# Swapping side chains on a nanobody against HupR1

The target is hydrogenase transcriptional regulatory protein HupR1 from Planctomycetia: MNTPAKPTVLLVDDEPNLLHSLAREWRKQPFVTLTARSAEEAVAVLKAHAVQLVVTDECMVGMRGSELVTWIAEHYPNVIRIVLTGQPSIPAMQTAINHGGVFRYFTKPTSAEALATAILEGLQLPSTSTSTC

The starting nanobody, numbered sequentially rather than by an antibody scheme: QVQLQESGGGLVQAGGSLRLSCAASGSFFGILFMGWYRQAPGKEREQVAGIDDDGTTEYADSVKGRFTISRDNDTVYLQMNSLKPEDTAVYYCAALVTLSSSGNEYAEYWGQGTQVTVSS

Folding the sequences together gives this model.
Amino acid sequence: MNTPAKPTVLLVDDEPNLLHSLAREWRKQPFVTLTARSAEEAVAVLKAHAVQLVVTDECMVGMRGSELVTWIAEHYPNVIRIVLTGQPSIPAMQTAINHGGVFRYFTKPTSAEALATAILEGLQLPSTSTSTC
Amino acid sequence: QVQLQESGGGLVQAGGSLRLSCAASGSFFGILFMGWYRQAPGKEREQVAGIDDDGTTEYADSVKGRFTISRDNDTVYLQMNSLKPEDTAVYYCAALVTLSSSGNEYAEYWGQGTQVTVSS
């Protein structure tokens, strides 16, 4: 009997309380959550694990989330990318369009449920389980 | 789902004109930005023109005075005049779209591209 492996989601944010809170909220979701506290740590996780989707904060020390997204688009083009920002800006979003595809943007604050719904959509998984009759 | 549908590409002689159009359809609450991008063989994709939701336009230096972007609701147009062989490229429509009524969720969408070929 084969059970499909759960896809892996990497959550990148330099706020450890946010990482812990979201990972806890997502315990029962049909995906595994890995965390990274910087873009550099996220790159290490991407090299070590088969990640299907990345959620990254835009404002991080060192490499910003937009730079990480561009790097992922170049090296792991099949990894789905979601960006969180506290300061939405049309010029910044246009720049992201020019340099790398992003599946979804969210402004903070956003709910763990709204993010999980977008994650499931990006992974092409249903928001609620449906039995086959 | 949101789809962008381009039309209007083709073959034209240098000095000629083409008008591209791109219509957005699907489930969304608004469009913050629409733009035209092009990619010639062996080159990186570049922005040609853009228009935001308040009507502010921007153009690449290489097309200023020759190309005009305009928007009517969920459709964007690119009028291309005085075409040159170096304008030959695949032209893509892109949009930045709001997916929630609160305005806190966005997505970018791209068309499939339309070929523009300018012969001398």

All structures and effects of sequence changes described here are computed predictions, not measurements.

1. The first variant swaps Y to F at position 106, in the nanobody's CDR3. The tyrosine touches target M93, Y105 and T107, and its backbone hydrogen-bonds to that of Y105. Predicted affinity is essentially unchanged, so the starting design remains the template. Phenylalanine trades M93 and T107 for target T85 and P88 but keeps both links to Y105, suggesting that the hydroxyl is dispensable.

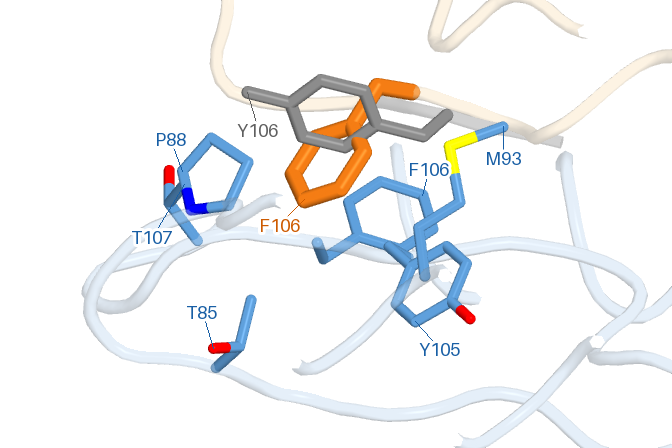
Y to F at binder position 106 near target M93, Y105 and T107, with the old side chain gray, the new one orange and target residues blue. Here and below, any dashes link polar atoms that lie close in one sampled model; the text follows the consensus of the predictions, so the two can differ.

2. Next come two CDR3 swaps, L to F at position 96 and Y to S at position 106. Both original side chains rest against target M93 and Y105. The pair is predicted to destabilize the complex and is dropped. F96 adds target I97, while S106 keeps only its backbone bond. Losing the ring at 106 may cost more than the new contact supplies, though either swap could be responsible.

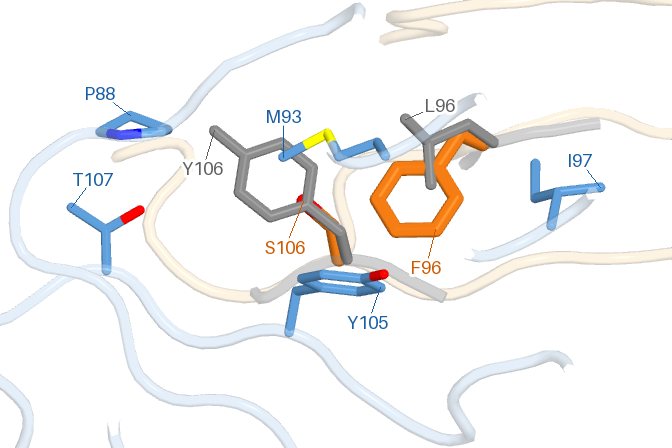
L to F at 96 and Y to S at 106, with target M93, I97 and Y105.

3. This variant combines L to W at position 96 with E to Y at position 105. The leucine meets target M93 and Y105, while the glutamate lies along target R104 and F106 and forms a salt bridge with the arginine. Predicted affinity decreases sharply, and the template stands. The variant cannot be placed reliably on the target, so crowding by tryptophan and loss of the charge pair are only possible explanations.

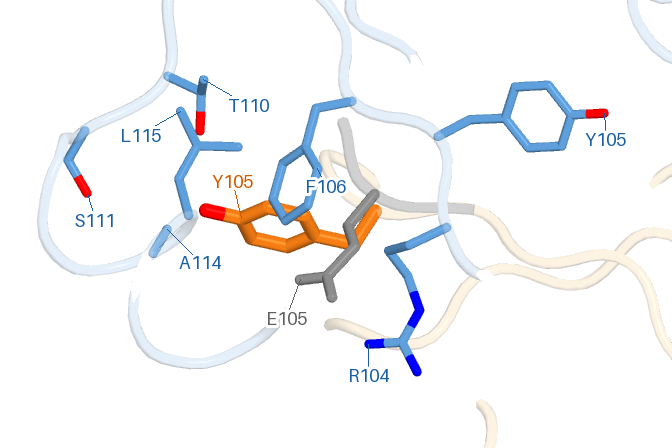
E to Y at 105, overlaid on the template's pose near target R104 and F106.

4. Two glutamates change: E to Q at position 58 and E to P at position 108. E58, in CDR2, hydrogen-bonds to target Q94. E108, in CDR3, touches target I97, G101 and V102 and bonds to the V102 backbone. Predicted affinity increases, making this the new template. Q58 preserves its hydrogen bond, P108 sits against I97 and V102, and binder N104 gains a bond to the target's P109 backbone. Proline may suit this nonpolar patch and stiffen the loop, but the swaps' contributions cannot be separated.

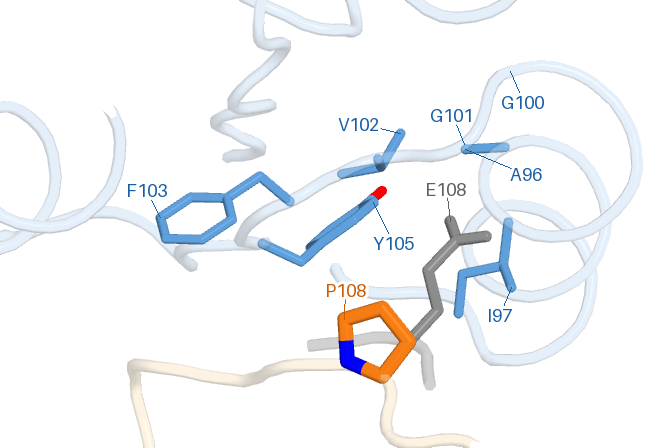
E to P at 108, with target I97, G101 and V102.

5. Y to F at position 106 is tried on this template, where the tyrosine again touches target M93, Y105 and T107. The predicted stability of the complex holds steady, and tyrosine stays. Phenylalanine reproduces those contacts and the backbone bond, and binder L32 picks up target I90. The ring alone appears to be enough.

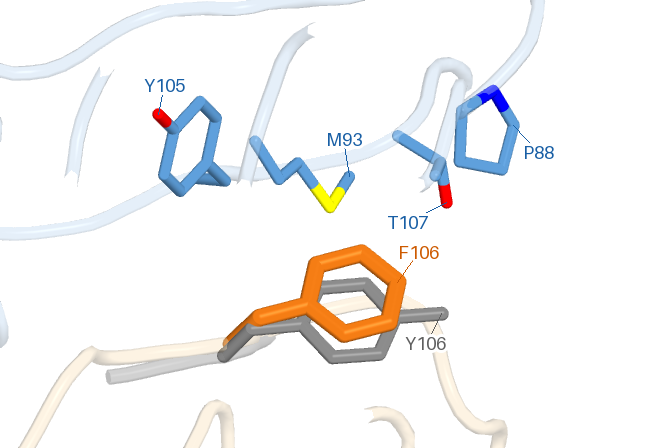
Y to F at 106, beside target M93, Y105 and T107.

6. Here the swaps are F to Y at position 33 and D to G at position 54. F33, in CDR1, leans on target Q94, while D54, in CDR2, has no lasting contact with the target. Together they are predicted to stabilize the complex, and both carry forward. Y33 spans target M93, Q94 and I97, and binder T56, A94 and L96 reach target I90, I97 and A96, respectively. Broader coverage of this helix is a plausible cause, although G54, still out of contact, could help by relaxing its loop.

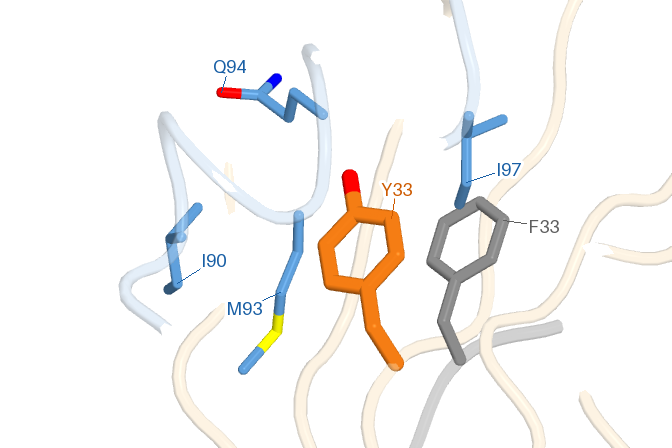
F to Y at 33, with target I90, M93, Q94 and I97.

7. The next variant swaps L to W at position 32 and P to L at position 108. In the template, L32 touches target M93, and P108 touches target V102 and Y105. A large drop in predicted affinity follows, and neither is kept. W32 lies against target P88 and S89 instead, L108 meets only I97, and binder Y33 exchanges M93 for I90. The larger side chains may shift the nanobody along the helix.

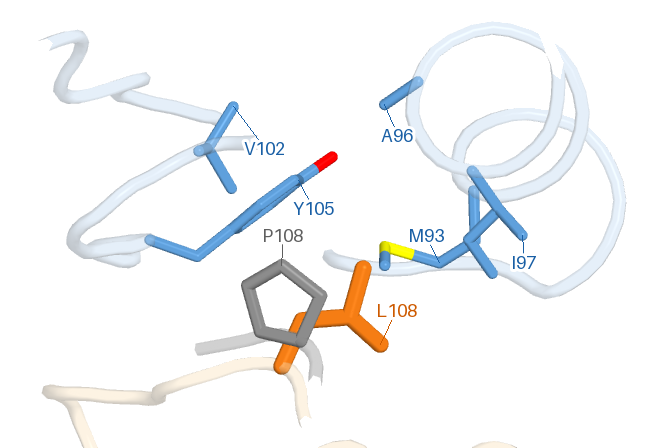
P to L at 108, among target I97, V102 and Y105.

8. Y to D at position 33 is paired with L to V at position 99. The tyrosine covers target M93, Q94 and I97, and the CDR3 leucine rests on target R104. This combination is predicted to destabilize the complex, so it is set aside. V99 still reaches R104, but D33 only grazes target I90 and Q94, and several other helix contacts disappear. A short, charged side chain is probably a poor cover for this largely hydrophobic surface.

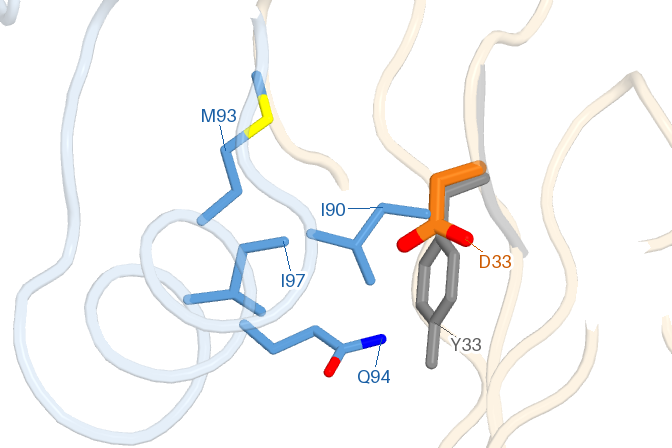
Y to D at 33, facing target I90, M93, Q94 and I97.

9. This variant swaps D to E at position 52 and N to L at position 104. D52 touches target I90, and N104 makes a backbone hydrogen bond with target T107. Predicted affinity decreases, leaving the template in place. Both interactions survive, and L104 adds side-chain contact with T107, but binder T56, A94 and L96 each lose a helix contact. The local contacts do not reveal which swap is responsible.

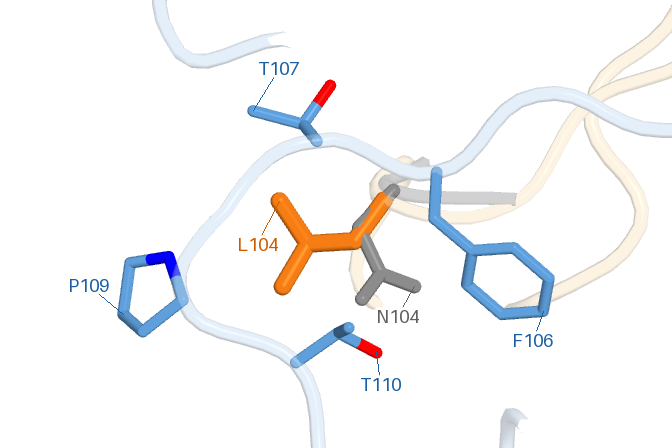
N to L at 104, near target T107 and P109.

10. A single swap follows, P to Y at position 108, where proline nestles against target V102 and Y105. It is predicted to destabilize the complex greatly, and proline stays. Tyrosine touches target M93, I97 and Y105 and hydrogen-bonds to the backbones of M93 and Q94. However, binder Y33 loses M93, and D52 and T56 both lose I90. The new bonds apparently cannot make up for disturbed packing elsewhere, or perhaps for the loss of proline's rigidity.

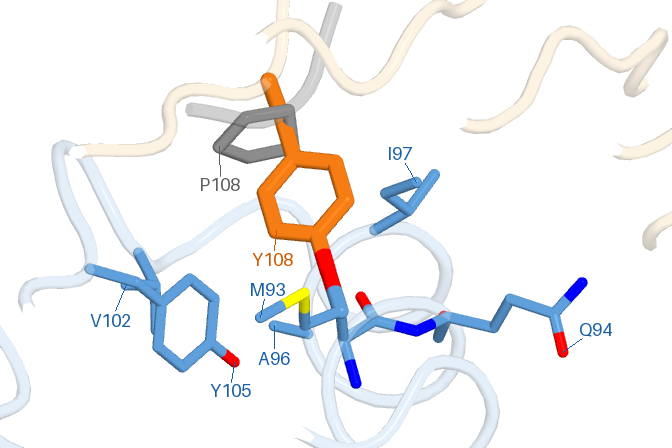
P to Y at 108, with target M93, Q94, I97, V102 and Y105.

11. Now L to V at position 99 is made alone, at the residue lying against target R104. Predicted affinity increases markedly, and the variant becomes the template. Valine still touches R104, and the contact changes lie elsewhere. Binder L32 gains target Y105 and framework R45 hydrogen-bonds to target N98, while Q58 gives up its bond to target Q94, and Y37 and A94 leave target I97. The shorter, branched side chain may let the nanobody settle differently. This result also points to D33 as the liability in variant 8.

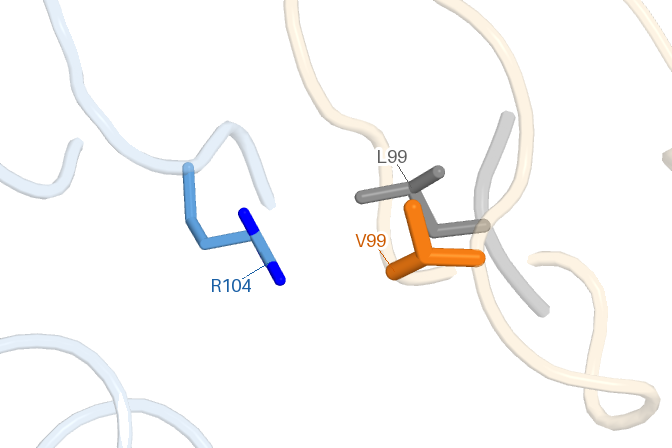
L to V at 99, next to target R104.

12. Two amides are introduced, with L to N at position 96 and A to Q at position 107. The leucine contacts target M93, I97 and Y105, and the alanine touches target R104. Predicted affinity falls steeply, and both are discarded. N96 hydrogen-bonds to the M93 backbone and Q107 to R104, but N96 no longer reaches Y105, and binder R45 loses its backbone bond to target N98. Burying a polar group in a hydrophobic cluster may be costly, though glutamine's extra bulk could also contribute.

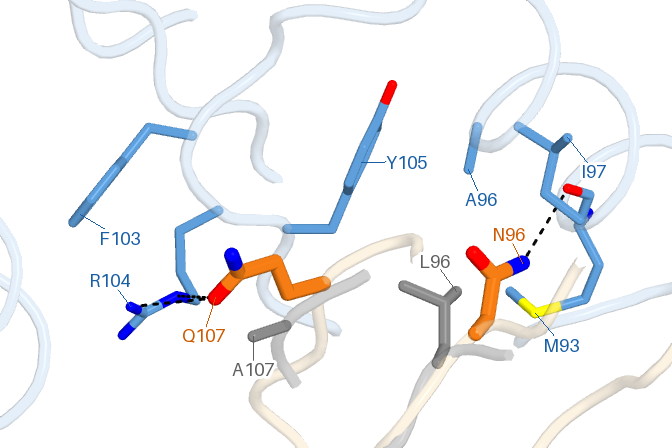
L to N at 96 and A to Q at 107, with target M93, I97, R104 and Y105.

13. In CDR2, the swap is T to V at position 56, which touches target I90. Predicted affinity hardly moves, so the template keeps threonine. Valine has nearly the same shape and makes the same contact, which suggests that shape matters more here than the hydroxyl.

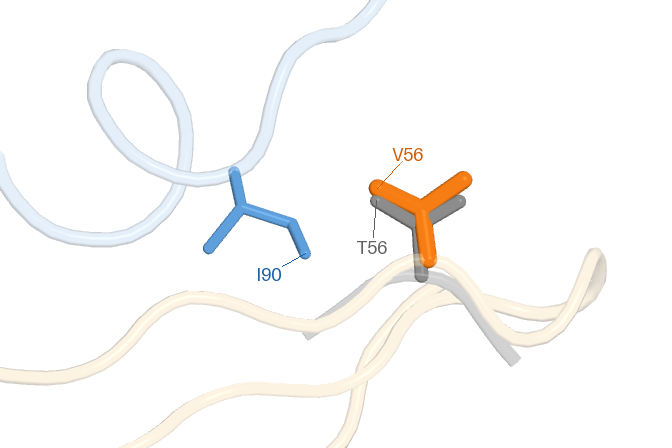
T to V at 56, beside target I90.

14. Y to F at position 106 returns, with the tyrosine now contacting only target Y105, through packing and a backbone hydrogen bond. The swap is predicted to be neutral and is not adopted. Phenylalanine keeps both interactions, in line with the earlier hints that either ring serves.

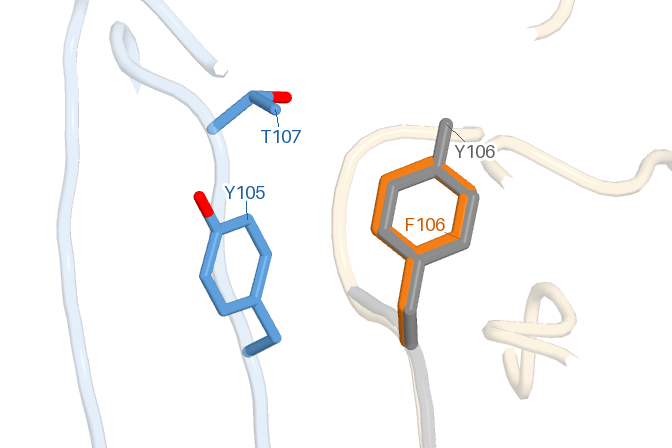
Y to F at 106, with target Y105 and T107.

15. This variant pairs Y to M at position 33 with P to A at position 108. Y33 spreads across target I90, M93, Q94 and I97 and hydrogen-bonds to Q94, while P108 touches I97. The complex is predicted to be strongly destabilized, and the template is retained. M33 reaches only I90 and Q94, A108 still touches I97, and binder R45 loses its bonds to target N98. Reduced helix coverage, a looser CDR3 or both could explain the result.

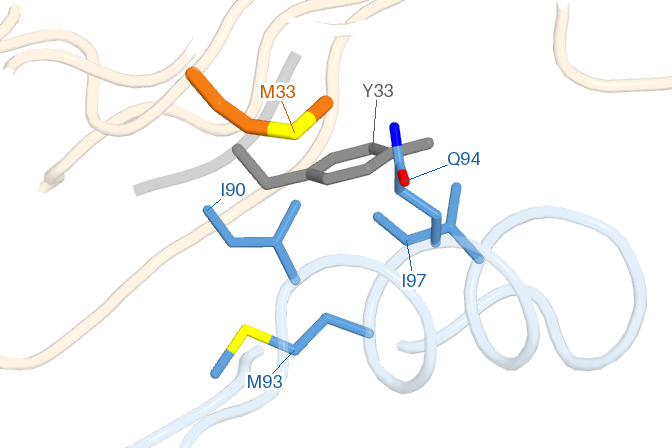
Y to M at 33, with target I90, M93, Q94 and I97.

The best design overall is variant 11, with far higher predicted affinity than the start. It carries F to Y at position 33, D to G at 54, E to Q at 58, L to V at 99 and E to P at 108.

Its sequence is: QVQLQESGGGLVQAGGSLRLSCAASGSFFGILYMGWYRQAPGKEREQVAGIDDGGTTQYADSVKGRFTISRDNDTVYLQMNSLKPEDTAVYYCAALVTVSSSGNEYAPYWGQGTQVTVSS

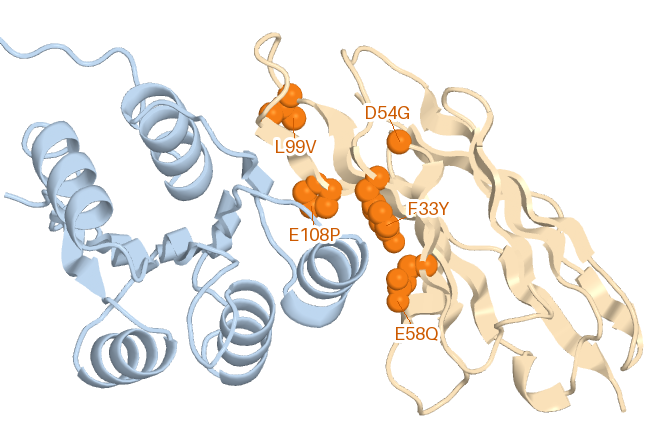
The final complex, with the target pale blue, the nanobody pale orange and side chains that differ from the start as orange spheres.

The predictions favor a binder that covers two neighboring surfaces of HupR1. On the helix carrying target I90, M93, Q94 and I97, they favor tyrosine at binder position 33, leucines at 32 and 96, and proline at 108. Threonine or valine serves at 56, and framework R45 adds hydrogen bonds to target N98.

Along the target strand from R104 to T107, the favored design pairs backbones through binder positions 104 and 106, with either tyrosine or phenylalanine at 106. It surrounds target R104 with a salt-bridging glutamate at 105, alanine at 107 and valine at 99, the clearest single improvement.

The predictions argue against tyrosine at 108 and aspartate at 33. Other replacements for that proline, methionine at 33, bulkier residues at 32 or 96, asparagine at 96 and serine at 106 also look risky, though these appear only in paired swaps. New hydrogen bonds seem to be a poor trade when they disturb the hydrophobic fit against the helix.